Nanobody mutations against a Rap1a immunity protein domain

The target was a Rap1a immunity protein domain-containing protein from Paracoccus.

Target sequence: MPRFSLCLALALALATPATAQVTEEDVCEVAGDLMHIAVTQREGGATQRQAARYIAAGIGEAASNQSGSRADRQHVANLLGGMATTLLRIAYSLDLDPRIDNAQVAARTVYAMCLKGEL

Starting nanobody, numbered sequentially along the chain: QVQLVETGGGLVQPGGSLKLSCAASGSILFISTMGWYRQAPGKQRELVATMTFSGDTKSEDSVKGRFTISRDNAKNTVYLQMNSLKPEDTAVYYCNAESRVLQREEYWGQGTQVTVSS

All structures and outcomes here were computed, and none was measured in the lab.

The first design put R100N in the nanobody's CDR3. The starting sequence, which served as the working design, could not be placed reliably on the target, so none of its residues had known partners. Predicted affinity decreased. The mutant was not reliably placed either, leaving no contacts to explain why.

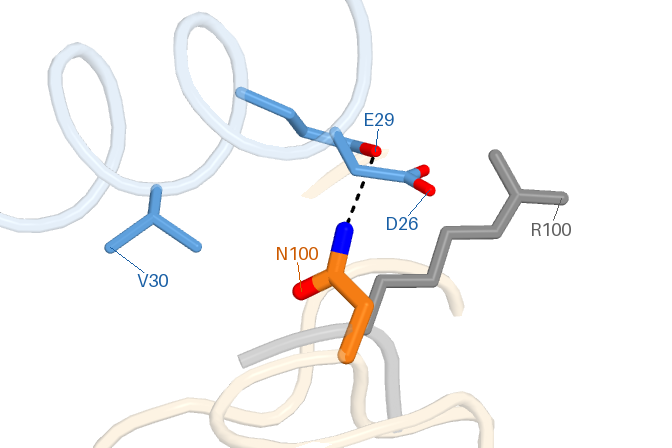
R100N near target Asp26, Glu29 and Val30, with the old side chain gray, the new one orange and target residues blue. In every panel, a dashed line is a polar contact in that particular model; the text counts only contacts that most of the models share.

L102A and Y107V shrank two CDR3 side chains of the starting sequence. Computed binding went down, and the pose stayed uncertain. Lost hydrophobic surface may have been responsible.

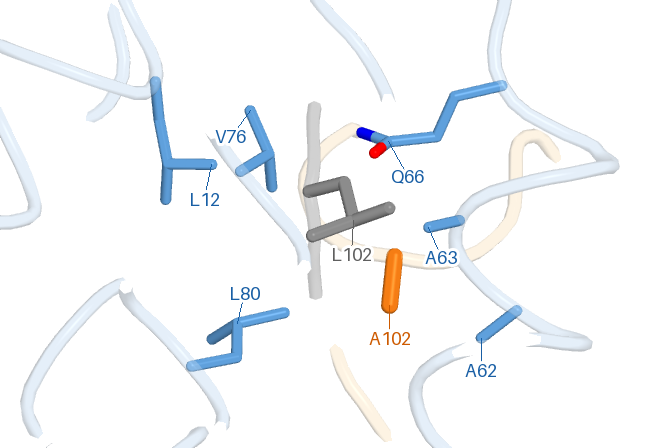
L102A with target Ala62, Gln66, Val76 and Leu80.

L102D replaced the same leucine with an acid. This was predicted to destabilize the complex. No clear pose emerged, but the result suggested that this position preferred a hydrocarbon to a negative charge.

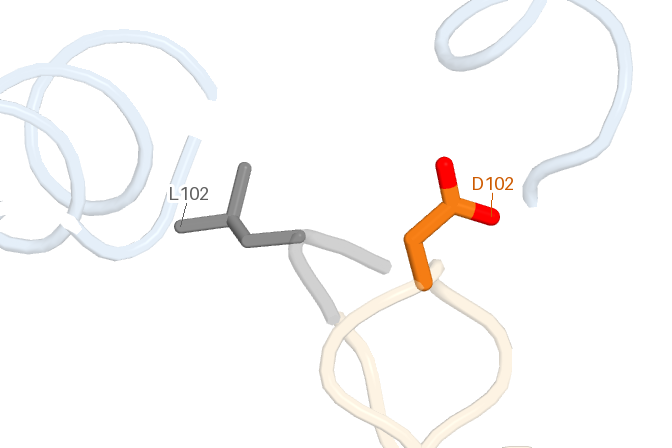
L102D, with the old binder overlaid on the new pose and no target residue close enough to draw.

Next, S32Y in CDR1 was paired with R100N. The design was expected to be a weaker binder and remained unplaced. R100N alone had also lowered predicted affinity, so the tyrosine could not be singled out.

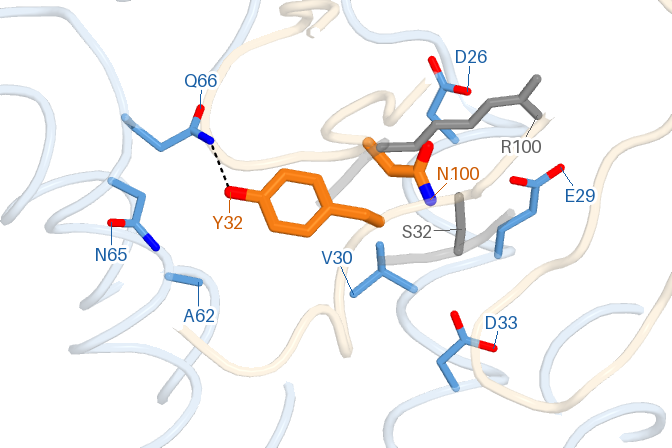
S32Y and R100N with target Asp26, Glu29, Asp33 and Asn65.

I28V and S32F in CDR1 came with a CDR3 charge reversal, R100E. Together they were predicted to diminish binding, with no dependable contacts to show why.

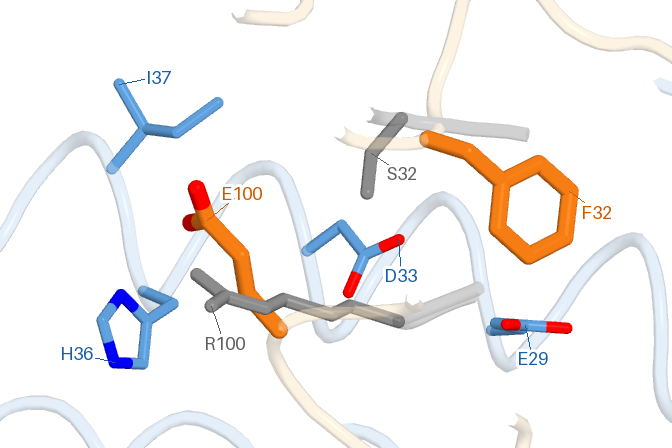
S32F and R100E with target Glu29, Asp33, His36 and Ile37.

D56L removed a charge from CDR2, while L102T made CDR3 more polar. Predicted affinity was about the same. The pose was still unresolved, and neither mutation was kept.

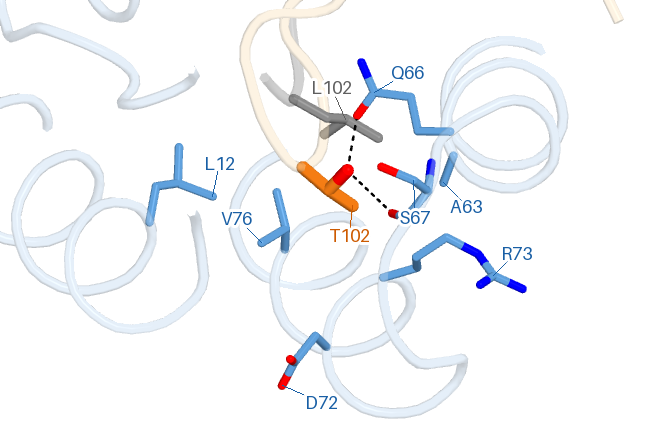
L102T with target Gln66, Arg73 and Val76.

E105L exchanged a CDR3 acid for a hydrophobic residue. Computed binding went down, for reasons the uncertain structure could not reveal.

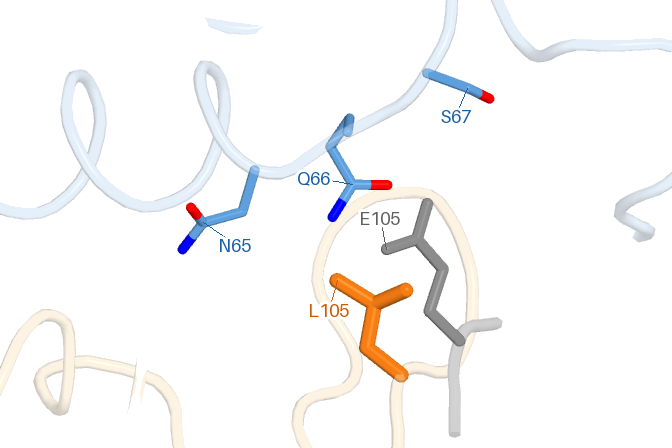
E105L with target Asn65, Gln66 and Ser67.

Another design combined S27T in CDR1 with R100P and L102A in CDR3. It was expected to be a weaker binder and had no settled orientation. Proline may have constrained the loop, though its effect was not isolated.

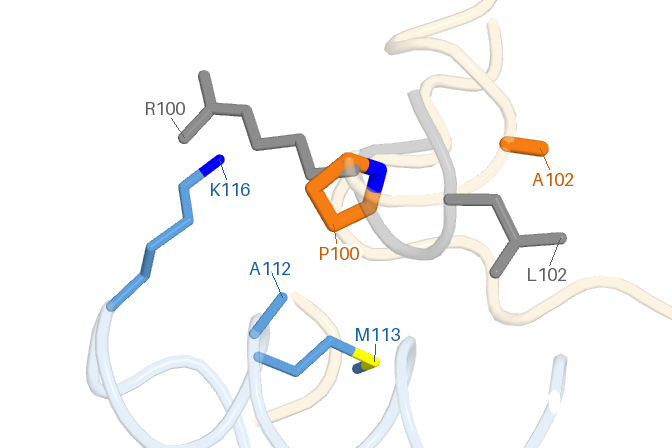
R100P and L102A with target Ala112, Met113 and Lys116.

F53S replaced a CDR2 aromatic ring with a small hydroxyl side chain. The mutation was predicted to diminish binding. The pose remained doubtful, but serine may simply have offered too little packing surface.

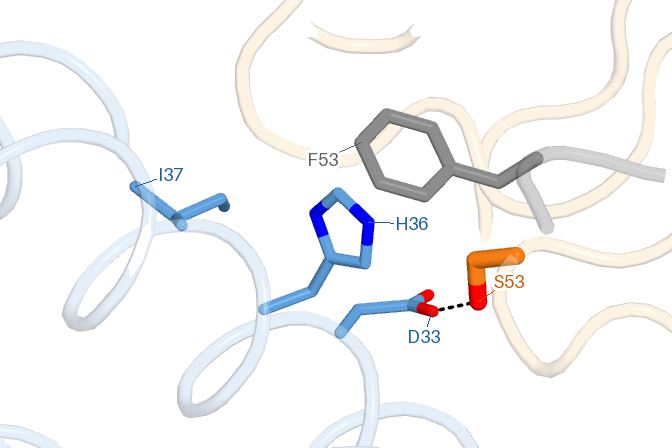
F53S with target Asp33, His36 and Ile37.

L102N and Q103F swapped the order of hydrophobic and polar residues in CDR3. Predicted affinity decreased, again without a trustworthy interface to interpret.

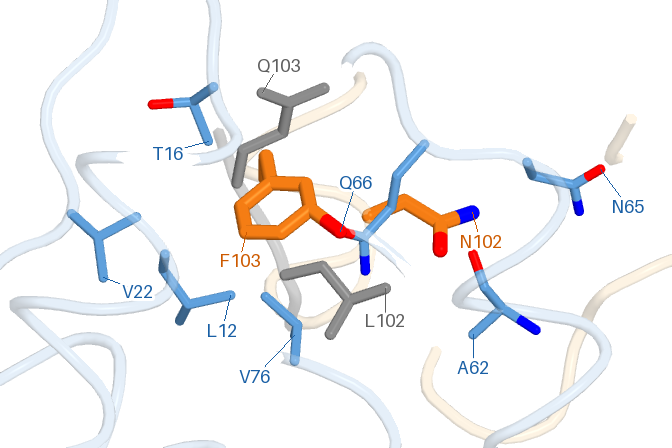
L102N and Q103F with target Val22, Asn65, Gln66 and Val76.

G26L in CDR1 was tried with L102M and R104K in CDR3, all at positions without known partners. Computed binding was essentially unchanged, although contacts could now be assigned. Leu26 lay against target Glu61 and Asn65. Met102 touched target Gln66, Arg73 and Val76, with a backbone hydrogen bond to Gln66, and Lys104 formed a salt bridge with target Asp26. The starting sequence remained the working design.

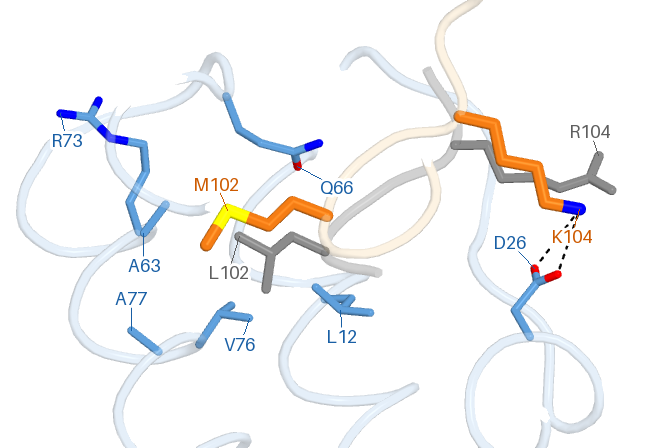
L102M and R104K with target Asp26, Gln66, Arg73 and Val76.

L29M in CDR1 was then combined with R100N, and neither original residue had an established contact. Predicted affinity increased, and this became the working design. Met29 packed against Ile37, Tyr54, Ile55 and Gly58 on the target's helices, while Asn100 hydrogen-bonded to target Asp26 and Glu29. Since R100N alone had been unfavorable, L29M made the difference in that background. Its flexible, unbranched side chain probably fitted this hydrophobic patch better than leucine.

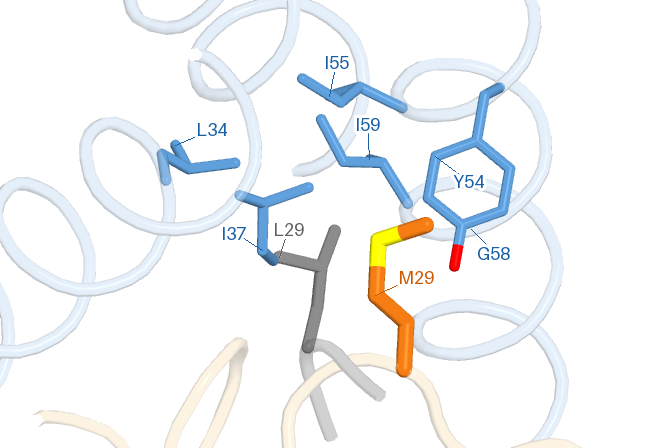
L29M with target Ile37, Tyr54, Ile55 and Gly58.

On that background, F53R replaced the CDR2 ring resting on target Asp33, His36 and Ile37. The design was expected to be a much stronger binder and became the working design. Arg53 kept those contacts and added a salt bridge to Asp33. Binder Ser32 gained a hydrogen bond to target Glu29, and the backbone of Ser54 gained one to target Arg108, while Asn100 and Leu102 lost some packing. Arginine likely supplied both the bulk that serine had lacked and a charge suited to this acidic surface.

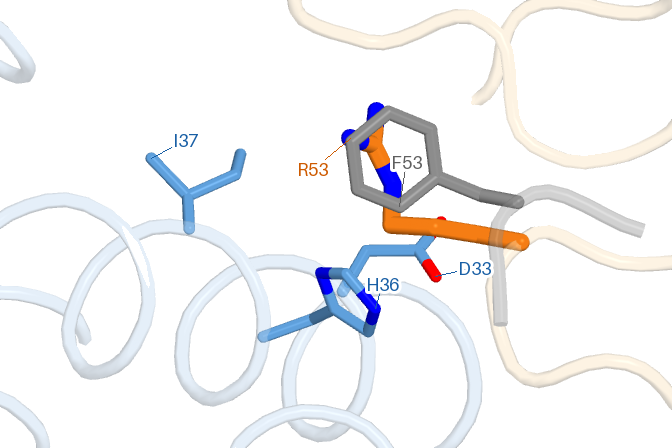
F53R with target Asp33, His36 and Ile37.

S27W, R53Q and L102I followed. Binder Ser27 had hydrogen-bonded to target Glu61 and Asn65, Arg53 had paired with Asp33, and Leu102 had nestled among target Val22, Val27, Val30 and Leu80. Computed binding went down sharply, and the nanobody could no longer be placed reliably. Bulk at a small polar site, loss of charge or altered branching could each have contributed. All three were dropped.

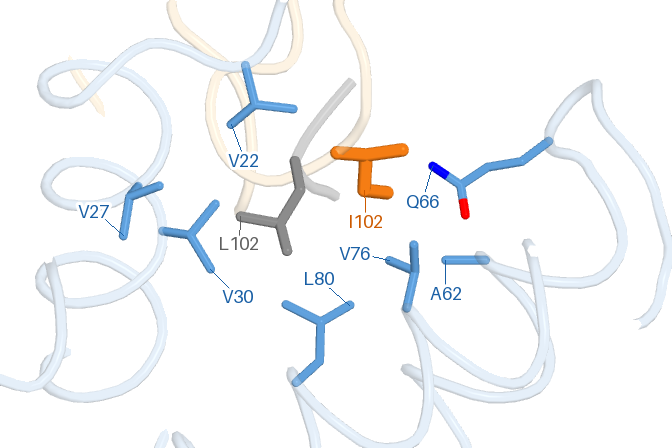
L102I overlaid on the earlier pose, with target Val22, Val27, Val30 and Leu80.

The next design carried F30L in CDR1 with S99Q and E105L in CDR3. Phe30 had touched target Leu34, Ile59 and Ala62, Ser99 had no consistent partner, and Glu105 only grazed target Gln66. The set was predicted to stabilize the complex and entered the working design. Leu30 contacted target Leu34 and Leu80, Gln99 hydrogen-bonded to Asn65, and Leu105 lay against Asn65 and Gln66. Binder Gln1 and Tyr107 also gained hydrogen bonds to Asn65, and framework Asn73 reached target His36.

Fuller engagement around Asn65 may have outweighed the loss of Arg53's salt bridge and of the hydrogen bonds from Ser27 to Glu61 and Ser32 to Glu29. No single mutation could be credited, and E105L had been unfavorable in the starting sequence, so context probably mattered.

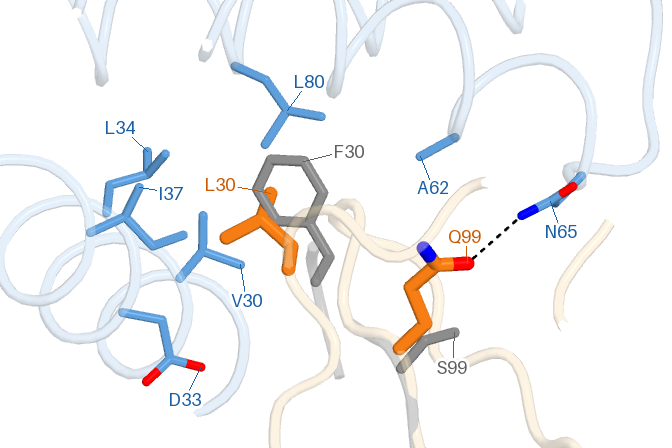
F30L and S99Q with target Leu34, Ala62, Asn65 and Leu80.

L30F and N100R restored two original residues. Leu30 had packed on target Leu34 and Leu80, while Asn100 had touched target Val30 and hydrogen-bonded to Glu29 and the Asp26 backbone. Predicted affinity decreased greatly, and the working design stood. Phe30 contacted Leu34, Ile59 and Ala62, Arg100 formed a salt bridge with Glu29, and Arg53 regained its bridge. However, binder Val101 lost its packing on Leu80 and its backbone hydrogen bond to Gln66, and Asn73 left His36. The larger side chains may have unseated CDR3.

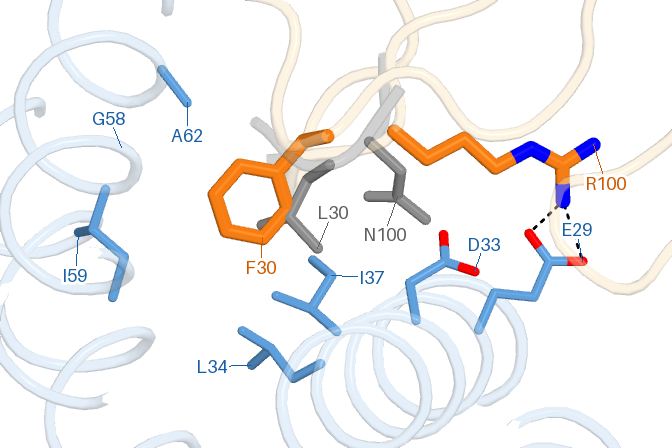
L30F and N100R with target Glu29, Leu34, Ile59 and Ala62.

L30F and N100R were also tried on the working design with R104K, replacing an arginine that bridged target Asp26 and Glu29. This was predicted to diminish binding severely. Phe30 and Arg100 made similar contacts to those just described, but Lys104 had no lasting partner. Val101 again lost its hydrogen bond, and Leu102 came away from target Val30. The two reversions were already very costly, so lysine's share was unclear.

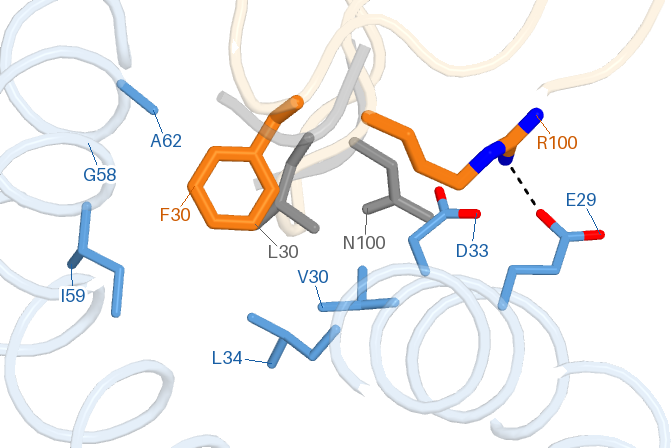
L30F and N100R with target Glu29, Val30, Leu34 and Ile59.

The best design overall carried L29M, F30L, F53R, S99Q, R100N and E105L. It had a confidently modelled interface and was expected to be a far stronger binder than the start.

Final sequence: QVQLVETGGGLVQPGGSLKLSCAASGSIMLISTMGWYRQAPGKQRELVATMTRSGDTKSEDSVKGRFTISRDNAKNTVYLQMNSLKPEDTAVYYCNAEQNVLQRLEYWGQGTQVTVSS

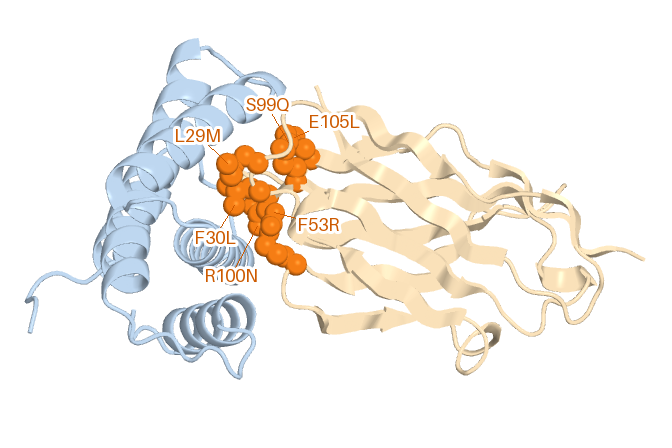
The final complex, with the target pale blue, the binder pale orange and the mutated side chains as orange spheres.

For this target, the predictions favored hydrophobic anchors with polar contacts around them. Binder Met29 covered the patch around target Ile37, Tyr54, Ile55 and Ile59, Leu30 met Leu34 and Leu80, and Leu102 sat among Val22, Val27, Val30, Val76, Leu79 and Leu80. Arginine was preferred at binder position 53, against Asp33, His36 and Ile37, even though its salt bridge came and went.

The modelled interface also used binder Asn100 and Arg104 against the target's acidic Asp26 and Glu29, and binder Asp56 against target Arg108. Target Asn65 took hydrogen bonds from binder Ser27, Gln99 and Tyr107, while Val101, Gln103 and Leu105 packed against target Gln66.

The predictions argued against serine at binder position 53, aspartate at 102, and the pairing of Phe30 with Arg100. No design that replaced Leu102 improved computed binding, and extra salt bridges did not compensate when the surrounding fit was lost.